Substitutions in a minibinder designed against a bacterial DUF4279 domain-containing protein

The target was a bacterial DUF4279 domain-containing protein.

Target sequence: MQQSEELLEDRTLERATGPERVRATFRIYHPDLEPELLTALLEITPSIAWRGGEDSYGWRKRPGFKAPSGGWLLSSRTVMRGNNASAHIDWLLDQLAGKANMIKDLQNRGFMIDVVVGWHATSWNTTPALSPDLMRRLAKLNLPIWFDVYLFGSEEREIS

Starting binder sequence: MSRRERLLRMALAKLRRRGVDDPDAKEELVDAVEEGRDDDVAEIVAHAEVDNKIRQWKARQERR

Here is the predicted structure of the unmutated complex.
């Protein structure tokens, strides 16, 4: 490997914009979660849901992996294309329109609820842009949000 | 290092930094990367963090 390649990779990173992939997921967890009841209460079909104790691990059925809690997930991963994080979050919040009181009630009953944004990028010079309006919408729904970032570009030296 | 190996290393490092010692999560991460399910890696890590918090909460309740 040559030091010139590291410098060229830095120049290439300056031209990269946006993530390669982004998704936003609304998540509800609780040890006693009943998927069918949440689906009926929210009037939303989840992307995936499970009960505590099921052979499940997050996004898939998994024999031998006993889930410590039930979960109910709604994700942009199956319905949105493109790499604009705000668009993915907007879509998700549109699905949750009118559900603020129900979300707060669930949180008061001990349900863990948040939004996670997966961010896969080849450039460290990319960031999501969150408008004040988007932040107000999240706050009105009482939704914490966090970004789970994976950056390949700044560490992408060819290592064969 | 291949992209697959980098992805796995980053995911495992995230679990270590967050104090998540979850053998099921590690096994699922390895399987996801080997099966080419790169889309699942971030979600596995995010899921493992919640599972860890729930396990810790349950453990504290039983010590009381």
């Amino acid at each position: 490997m040559q030091q010139s390649e590291e410098l060229l990779e830095d120049r290439t990173l300056e031209r990269a914009t946006g993530p390669e992939r982004v998704r936003a997921t609304f998540r509800i967890y609780h040890p006693d979660l009943e998927p069918e009841l949440l689906t009926a209460l929210l009037e939303i079909t989840p992307s995936i849901a499970w009960r505590g104790g099921e052979d499940s691990y997050g996004w898939r059925k998994r024999p031998g992996f006993k889930a410590p809690s039930g979960g109910w997930l709604l994700s942009s991963r199956t319905v949105m294309r493109g790499n604009n994080a705000s668009a993915h979050i907007d879509w998700l919040l549109d699905q949750l329109a009118g559900k603020a009181n129900m979300i707060k009630d669930l949180q008061n009953r001990g349900f863990m609820i948040d939004v996670v944004v997966g961010w896969h990028a080849t450039s460290w010079n990319t960031t999501p842009a969150l408008s004040p309006d988007l932040m107000r919408r999240l706050a009105k729904l009482n939704l914490p949000i966090w970004f789970d970032v994976y950056l390949f570009g700044s560490e992408e030296r060819e290592i064969s | 290092m291949s992209r697959r190996e980098r992805l796995l290393r980053m995911a495992l490092a995230k679990l270590r930094r967050r104090g998540v010692d979850d053998p099921d999560a590690k096994e699922e991460l390895v399987d996801a990367v080997e099966e080419g399910r790169d889309d699942d890696v971030a979600e596995i890590v995010a899921h493992a963090e919640v599972d860890n918090k729930i396990r810790q909460w349950k453990a504290r309740q039983e010590r009381r």

All structures and binding outcomes described here were computed, and none was measured experimentally.

The first variant combined Arg3Asp, Asp40Tyr, Ala42Lys and Glu43Ser. Binder Arg3 had paired with target Glu20, Asp40 and Glu43 with target Arg77, and Ala42 had rested against target Tyr150. Introducing these substitutions sharply lowered predicted affinity relative to the starting design, which remained the baseline. No reliable binding mode emerged, perhaps because three salt bridges were removed at once.

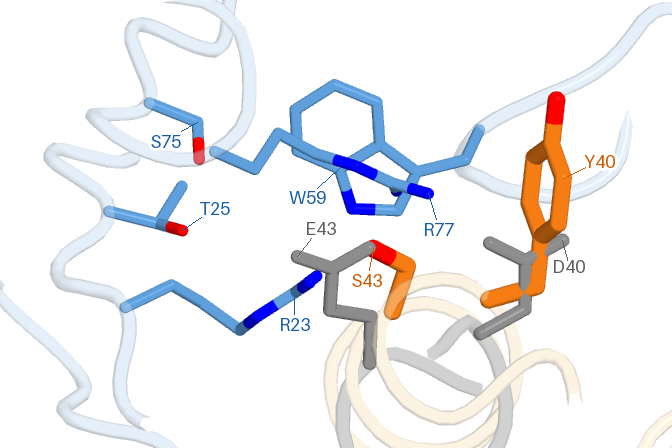
Glu43Ser and Asp40Tyr near target Trp59 and Arg77, with the variant laid onto the earlier pose (old side chains gray, new ones orange, target residues blue). Dashes in these pictures mark polar contacts in a single prediction; the discussion ignores those that don't recur across predictions.

Arg4Lys, Glu28Asp, Glu43Asp and Ala46Val were tested together. Arg4 had no persistent contact, while Glu28 had paired with target Arg60 and Arg62, Glu43 with Arg77, and Ala46 had touched Trp146. The combination was predicted to raise binding and became the baseline. Asp28 kept both salt bridges, Asp43 paired with target Arg23, and Val46 stayed against Trp146. Shorter acids may suit these arginines, although no substitution could be credited individually.

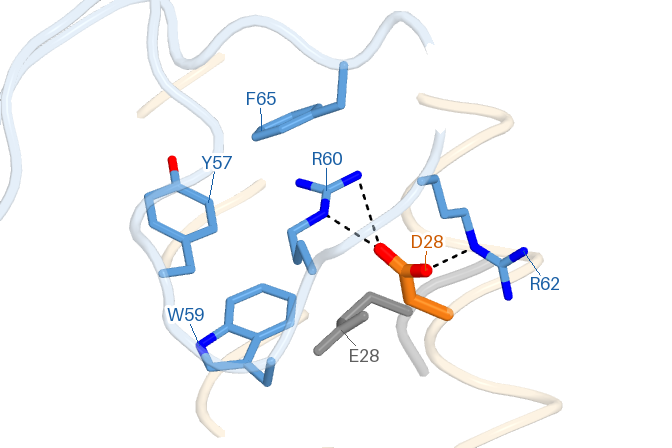
Glu28Asp beside target Tyr57, Arg60 and Arg62.

Another variant carried Arg3Glu, Arg6Leu, Ala11Leu and Val46Pro. Both arginines had contacted target Phe152, Ala11 had grazed Tyr150, and Val46 had met Trp146. These substitutions left a much weaker predicted binder, and were discarded. The complex could not be modelled reliably. Proline may have disrupted the third helix, and Glu3 may have repelled target Glu20.

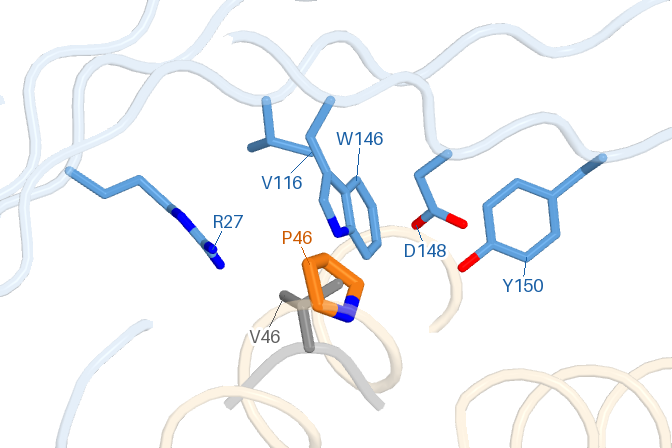
Val46Pro near target Val116, Trp146 and Asp148.

Val46Met alone lengthened the binder side chain resting on target Trp146. The variant seemed, in prediction, to bind less strongly than the baseline. Met46 additionally reached target Val116, but binder Asp31 lost its salt bridge to target Arg62. A compact side chain may fit here better than a long, flexible one.

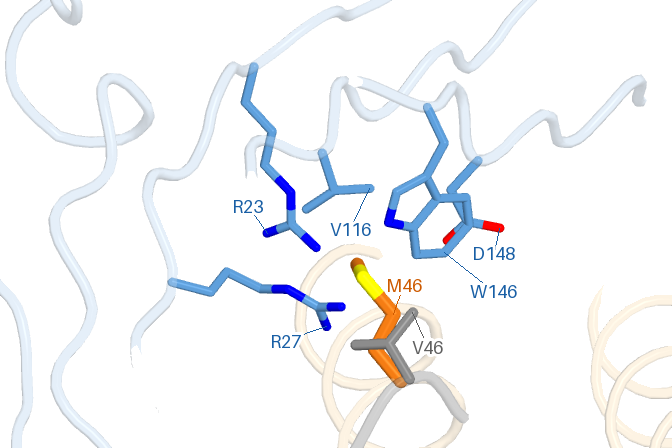
Val46Met near target Val116 and Trp146.

Asp31Tyr replaced a second-helix acid that had paired with target Arg62. Predicted binding went down. Tyr31 found no lasting partner, and although binder Asp24 paired with Arg62 instead, this apparently did not compensate.

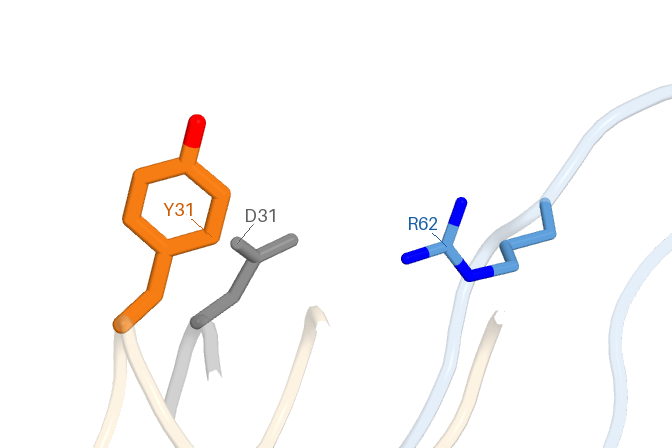
Asp31Tyr and target Arg62.

Ile44Leu altered a third-helix residue lying against target Trp59. Introducing it lowered the computed affinity. Leu44 touched target Tyr57 instead, and binder Asp39 lost its salt bridge to target Arg77. Side-chain shape probably mattered, since the two isomers are similarly hydrophobic.

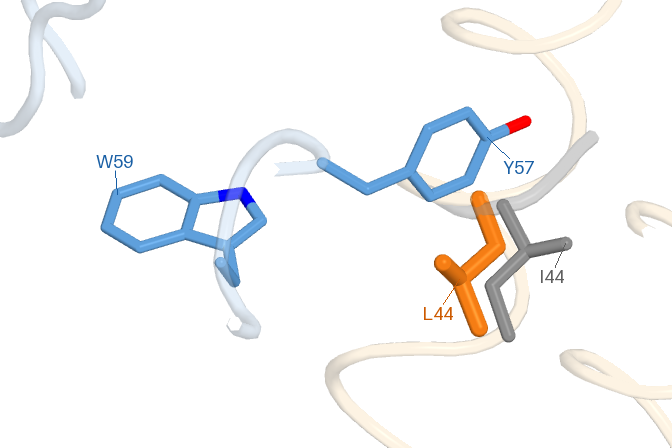
Ile44Leu near target Tyr57 and Trp59.

Leu7Val was paired with Ala25Ser. Leu7 had spanned target Tyr150 and Phe152, whereas Ala25 had only brushed Arg60. The pair was expected to lower binding. Ser25 gained a hydrogen bond to Arg60, but Val7 reached only Phe152, and binder Arg3 lost its salt bridge to target Glu20. Valine was probably too short to cover both rings.

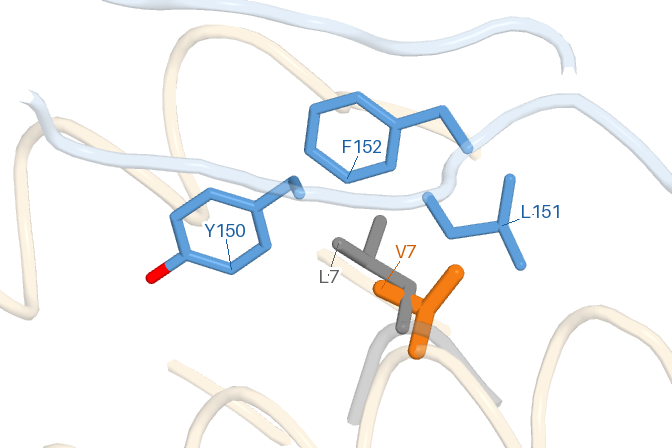
Leu7Val beside target Tyr150 and Phe152.

Asp28Tyr replaced the binder acid that bridged target Arg60 and Arg62. It left a weaker predicted binder. Tyr28 lay against Arg62 but formed neither salt bridge, suggesting that this basic loop favored charge over aromatic surface.

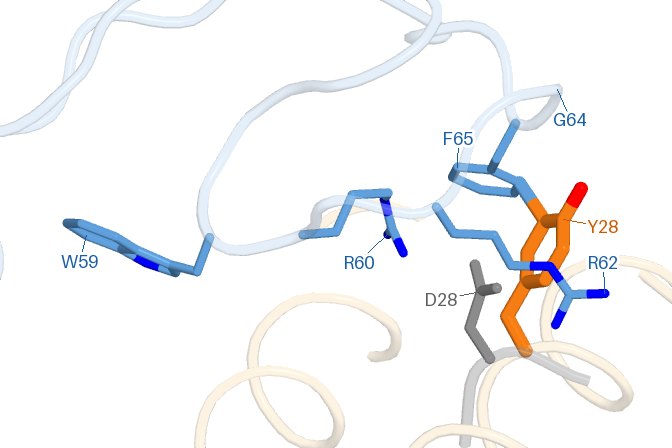
Asp28Tyr near target Arg60 and Arg62.

Arg6Gln and His47Asn were introduced together. Arg6 had touched target Phe152 and hydrogen-bonded to its backbone, while His47 had hydrogen-bonded to target Tyr29 and contacted Trp50 and Tyr57. The modelled variant appeared to bind more strongly and became the baseline. Gln6 hydrogen-bonded to the backbone of target Gly153 and Ser154, binder Arg3 gained a hydrogen bond to target Glu155, and Asn47 preserved the bond to Tyr29. Better anchoring of the first helix may have helped, but the two effects were not separated.

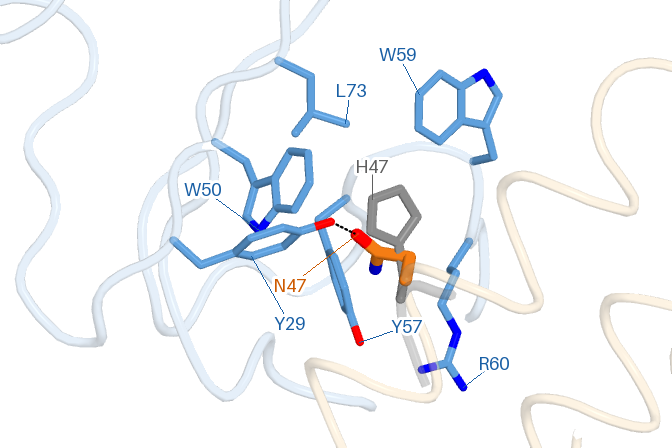
His47Asn among target Tyr29, Trp50 and Tyr57.

Gln6Thr, Arg18Leu, Asp24Glu and Asn47Glu followed. Gln6 and Asn47 had made the hydrogen bonds just described, Arg18 had paired with target Asp148, and Asp24 had touched target Arg62. Computed binding fell. The pose shifted, Thr6 kept only its Phe152 contact, and Leu18 and Glu24 had no stable partners. Glu47 traded target Tyr29 for a salt bridge to Arg60, which probably could not offset the lost polar contacts.

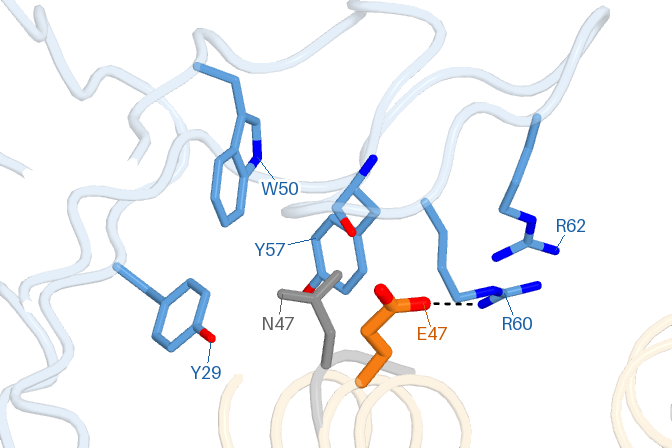
Asn47Glu near target Tyr29, Tyr57 and Arg60.

Arg3Tyr was combined with Val41Ser. Arg3 had engaged target Glu20, Phe152 and Glu155, while Val41 had lightly touched Tyr150. Introducing the pair greatly reduced predicted affinity. The binder adopted a different pose, with Tyr3 against target Arg21 and Ser41 making no consistent contact. Arg3 may have helped to orient the first helix.

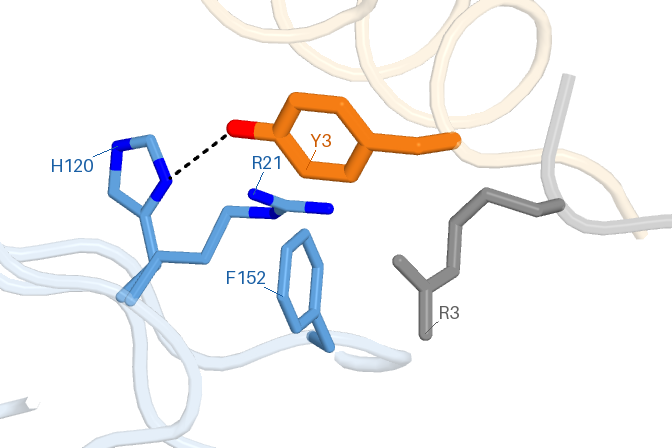
Arg3Tyr near target Arg21 and Phe152, with the old binder laid onto the new pose.

Arg3Glu and Leu7Ile changed the binder's partners for target Glu20 and Tyr150, both of which also touched Phe152. They were predicted to lower binding. Glu3 only skimmed target Pro19 and Phe152, and Ile7, like valine before it, missed Tyr150. Charge reversal and altered branching could each have contributed.

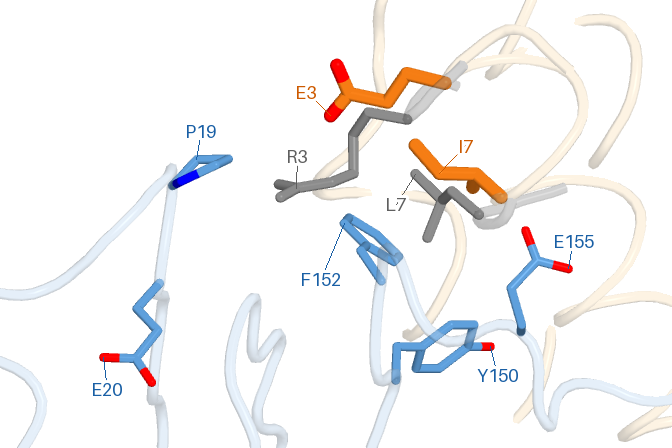
Arg3Glu and Leu7Ile near target Glu20, Tyr150 and Phe152.

Glu27Tyr accompanied Val50Ile. Glu27 had formed a salt bridge with target Arg62, and Val50 had touched target Tyr29 and Met112. The pair left a roughly equivalent predicted binder, and the baseline was unchanged. Tyr27 retained a backbone hydrogen bond to Arg62, while Ile50 contacted only Tyr29. The charge at position 27 appeared dispensable.

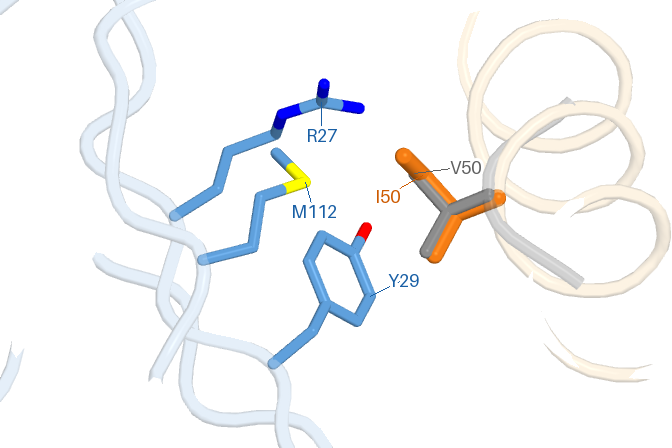
Val50Ile near target Tyr29 and Met112.

Asp24Asn and Glu27Ser neutralized two binder acids that had contacted target Arg62. This variant seemed to bind about as strongly as the baseline in the model, and was not adopted. Asn24 touched target Arg62 and Phe65, and Ser27 kept the backbone hydrogen bond. Binder Asp28 and Asp31 may have supplied enough negative charge.

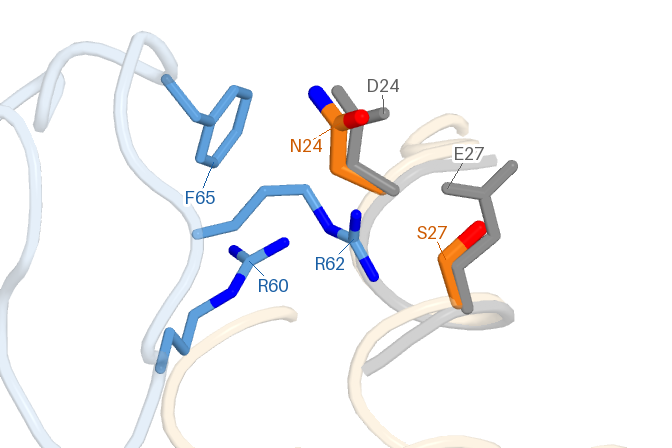
Asp24Asn and Glu27Ser near target Arg62 and Phe65.

Met1Phe was tested with Leu7Pro. Met1 had grazed target Ser154 through Glu156, and Leu7 had covered Tyr150 and Phe152. Predicted binding dropped steeply. Phe1 made little contact, Pro7 lost Tyr150, and binder Arg3 lost its contacts with target Glu20, Phe152 and Glu155. Proline, which lacks a backbone amide hydrogen, probably distorted the first helix.

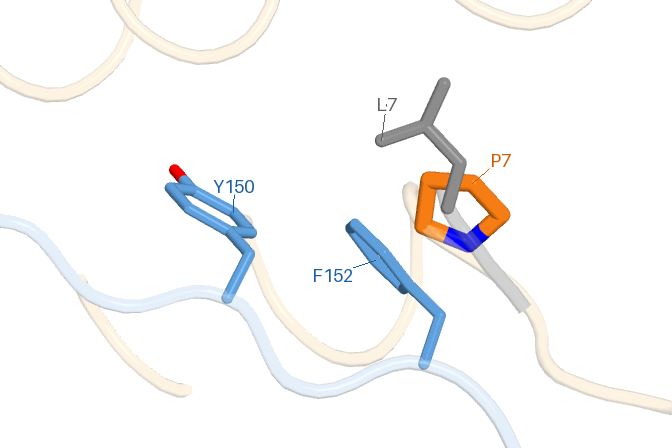
Leu7Pro beside target Tyr150 and Phe152.

Glu27Gly removed a binder side chain that had paired with target Arg62. Introducing it raised predicted affinity, and the variant became the baseline. Gly27 scarcely touched Arg62, while binder Asp28 exchanged its Arg62 salt bridge for hydrogen bonds to the backbone of target Lys61 and Arg62. Because tyrosine and serine had brought no gain in their variants, extra room or flexibility was a likelier cause than charge removal.

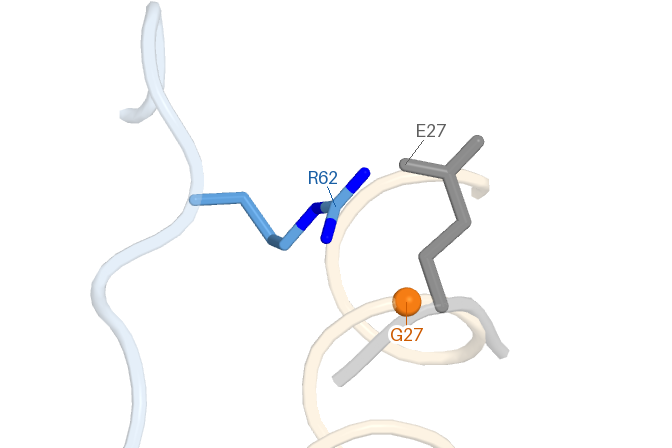
Glu27Gly and target Arg62.

Arg3Met, Asp28Gln, Val46Trp and Lys53Tyr were combined. Arg3 had paired with target Glu20, Asp28 had held the Arg60 loop, Val46 had touched Trp146 and Asp148, and Lys53 had no regular partner. The set was expected to lower binding substantially and was discarded. Trp46 additionally reached target Arg23 and Val116, and Tyr53 met Met112, but Met3 and Gln28 formed no salt bridges. The added bulk apparently could not replace those pairs, and may itself have fitted poorly.

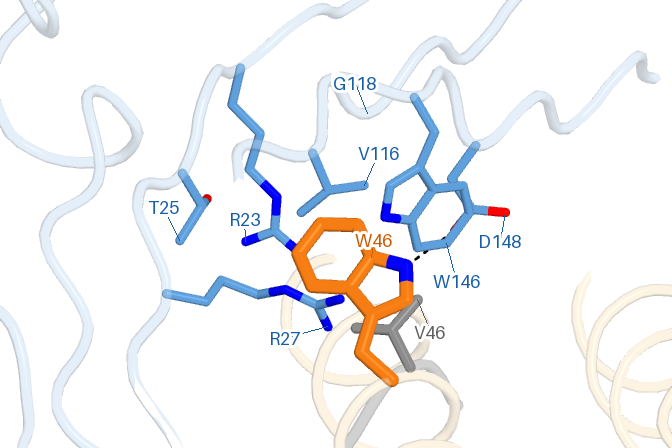
Val46Trp among target Arg23, Val116, Trp146 and Asp148.

The best design overall carried Arg4Lys, Arg6Gln, Glu27Gly, Glu28Asp, Glu43Asp, Ala46Val and His47Asn. It had a confidently modelled interface and was predicted to bind far better than the starting design.

Final binder sequence: MSRKEQLLRMALAKLRRRGVDDPDAKGDLVDAVEEGRDDDVADIVVNAEVDNKIRQWKARQERR

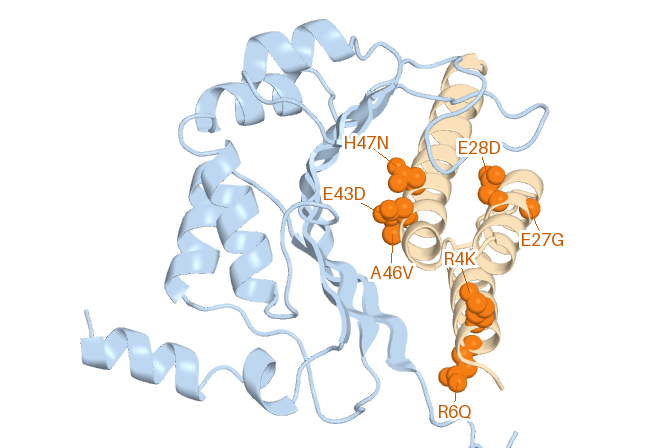
The final complex, with the target pale blue, the binder pale orange and side chains differing from the start shown as orange spheres.

On the first helix, the predictions favored Leu7 and Met10 against target Tyr150 and Phe152, with Gln6 hydrogen-bonding to the adjoining backbone. Positive side chains flanked this patch, with Arg3 facing target Glu20, and Lys14 and Arg18 facing Asp148. On the second helix, they favored aspartates at 28 and 31 for target Arg60 and Arg62, and glycine at 27. On the third, the preferred design placed aspartates at 39, 40 and 43 against target Arg21, Arg23 and Arg77, Ile44 against Trp59, a compact Val46 against Trp146, and a neutral, hydrogen-bonding Asn47 and hydrophobic Val50 beside Tyr29.

The predictions disfavored tyrosine at 28 or 31, leucine at 44 and methionine at 46. Variants that replaced Arg3 or Leu7, or put proline within a helix, also consistently fared worse, although those substitutions were only tested alongside others.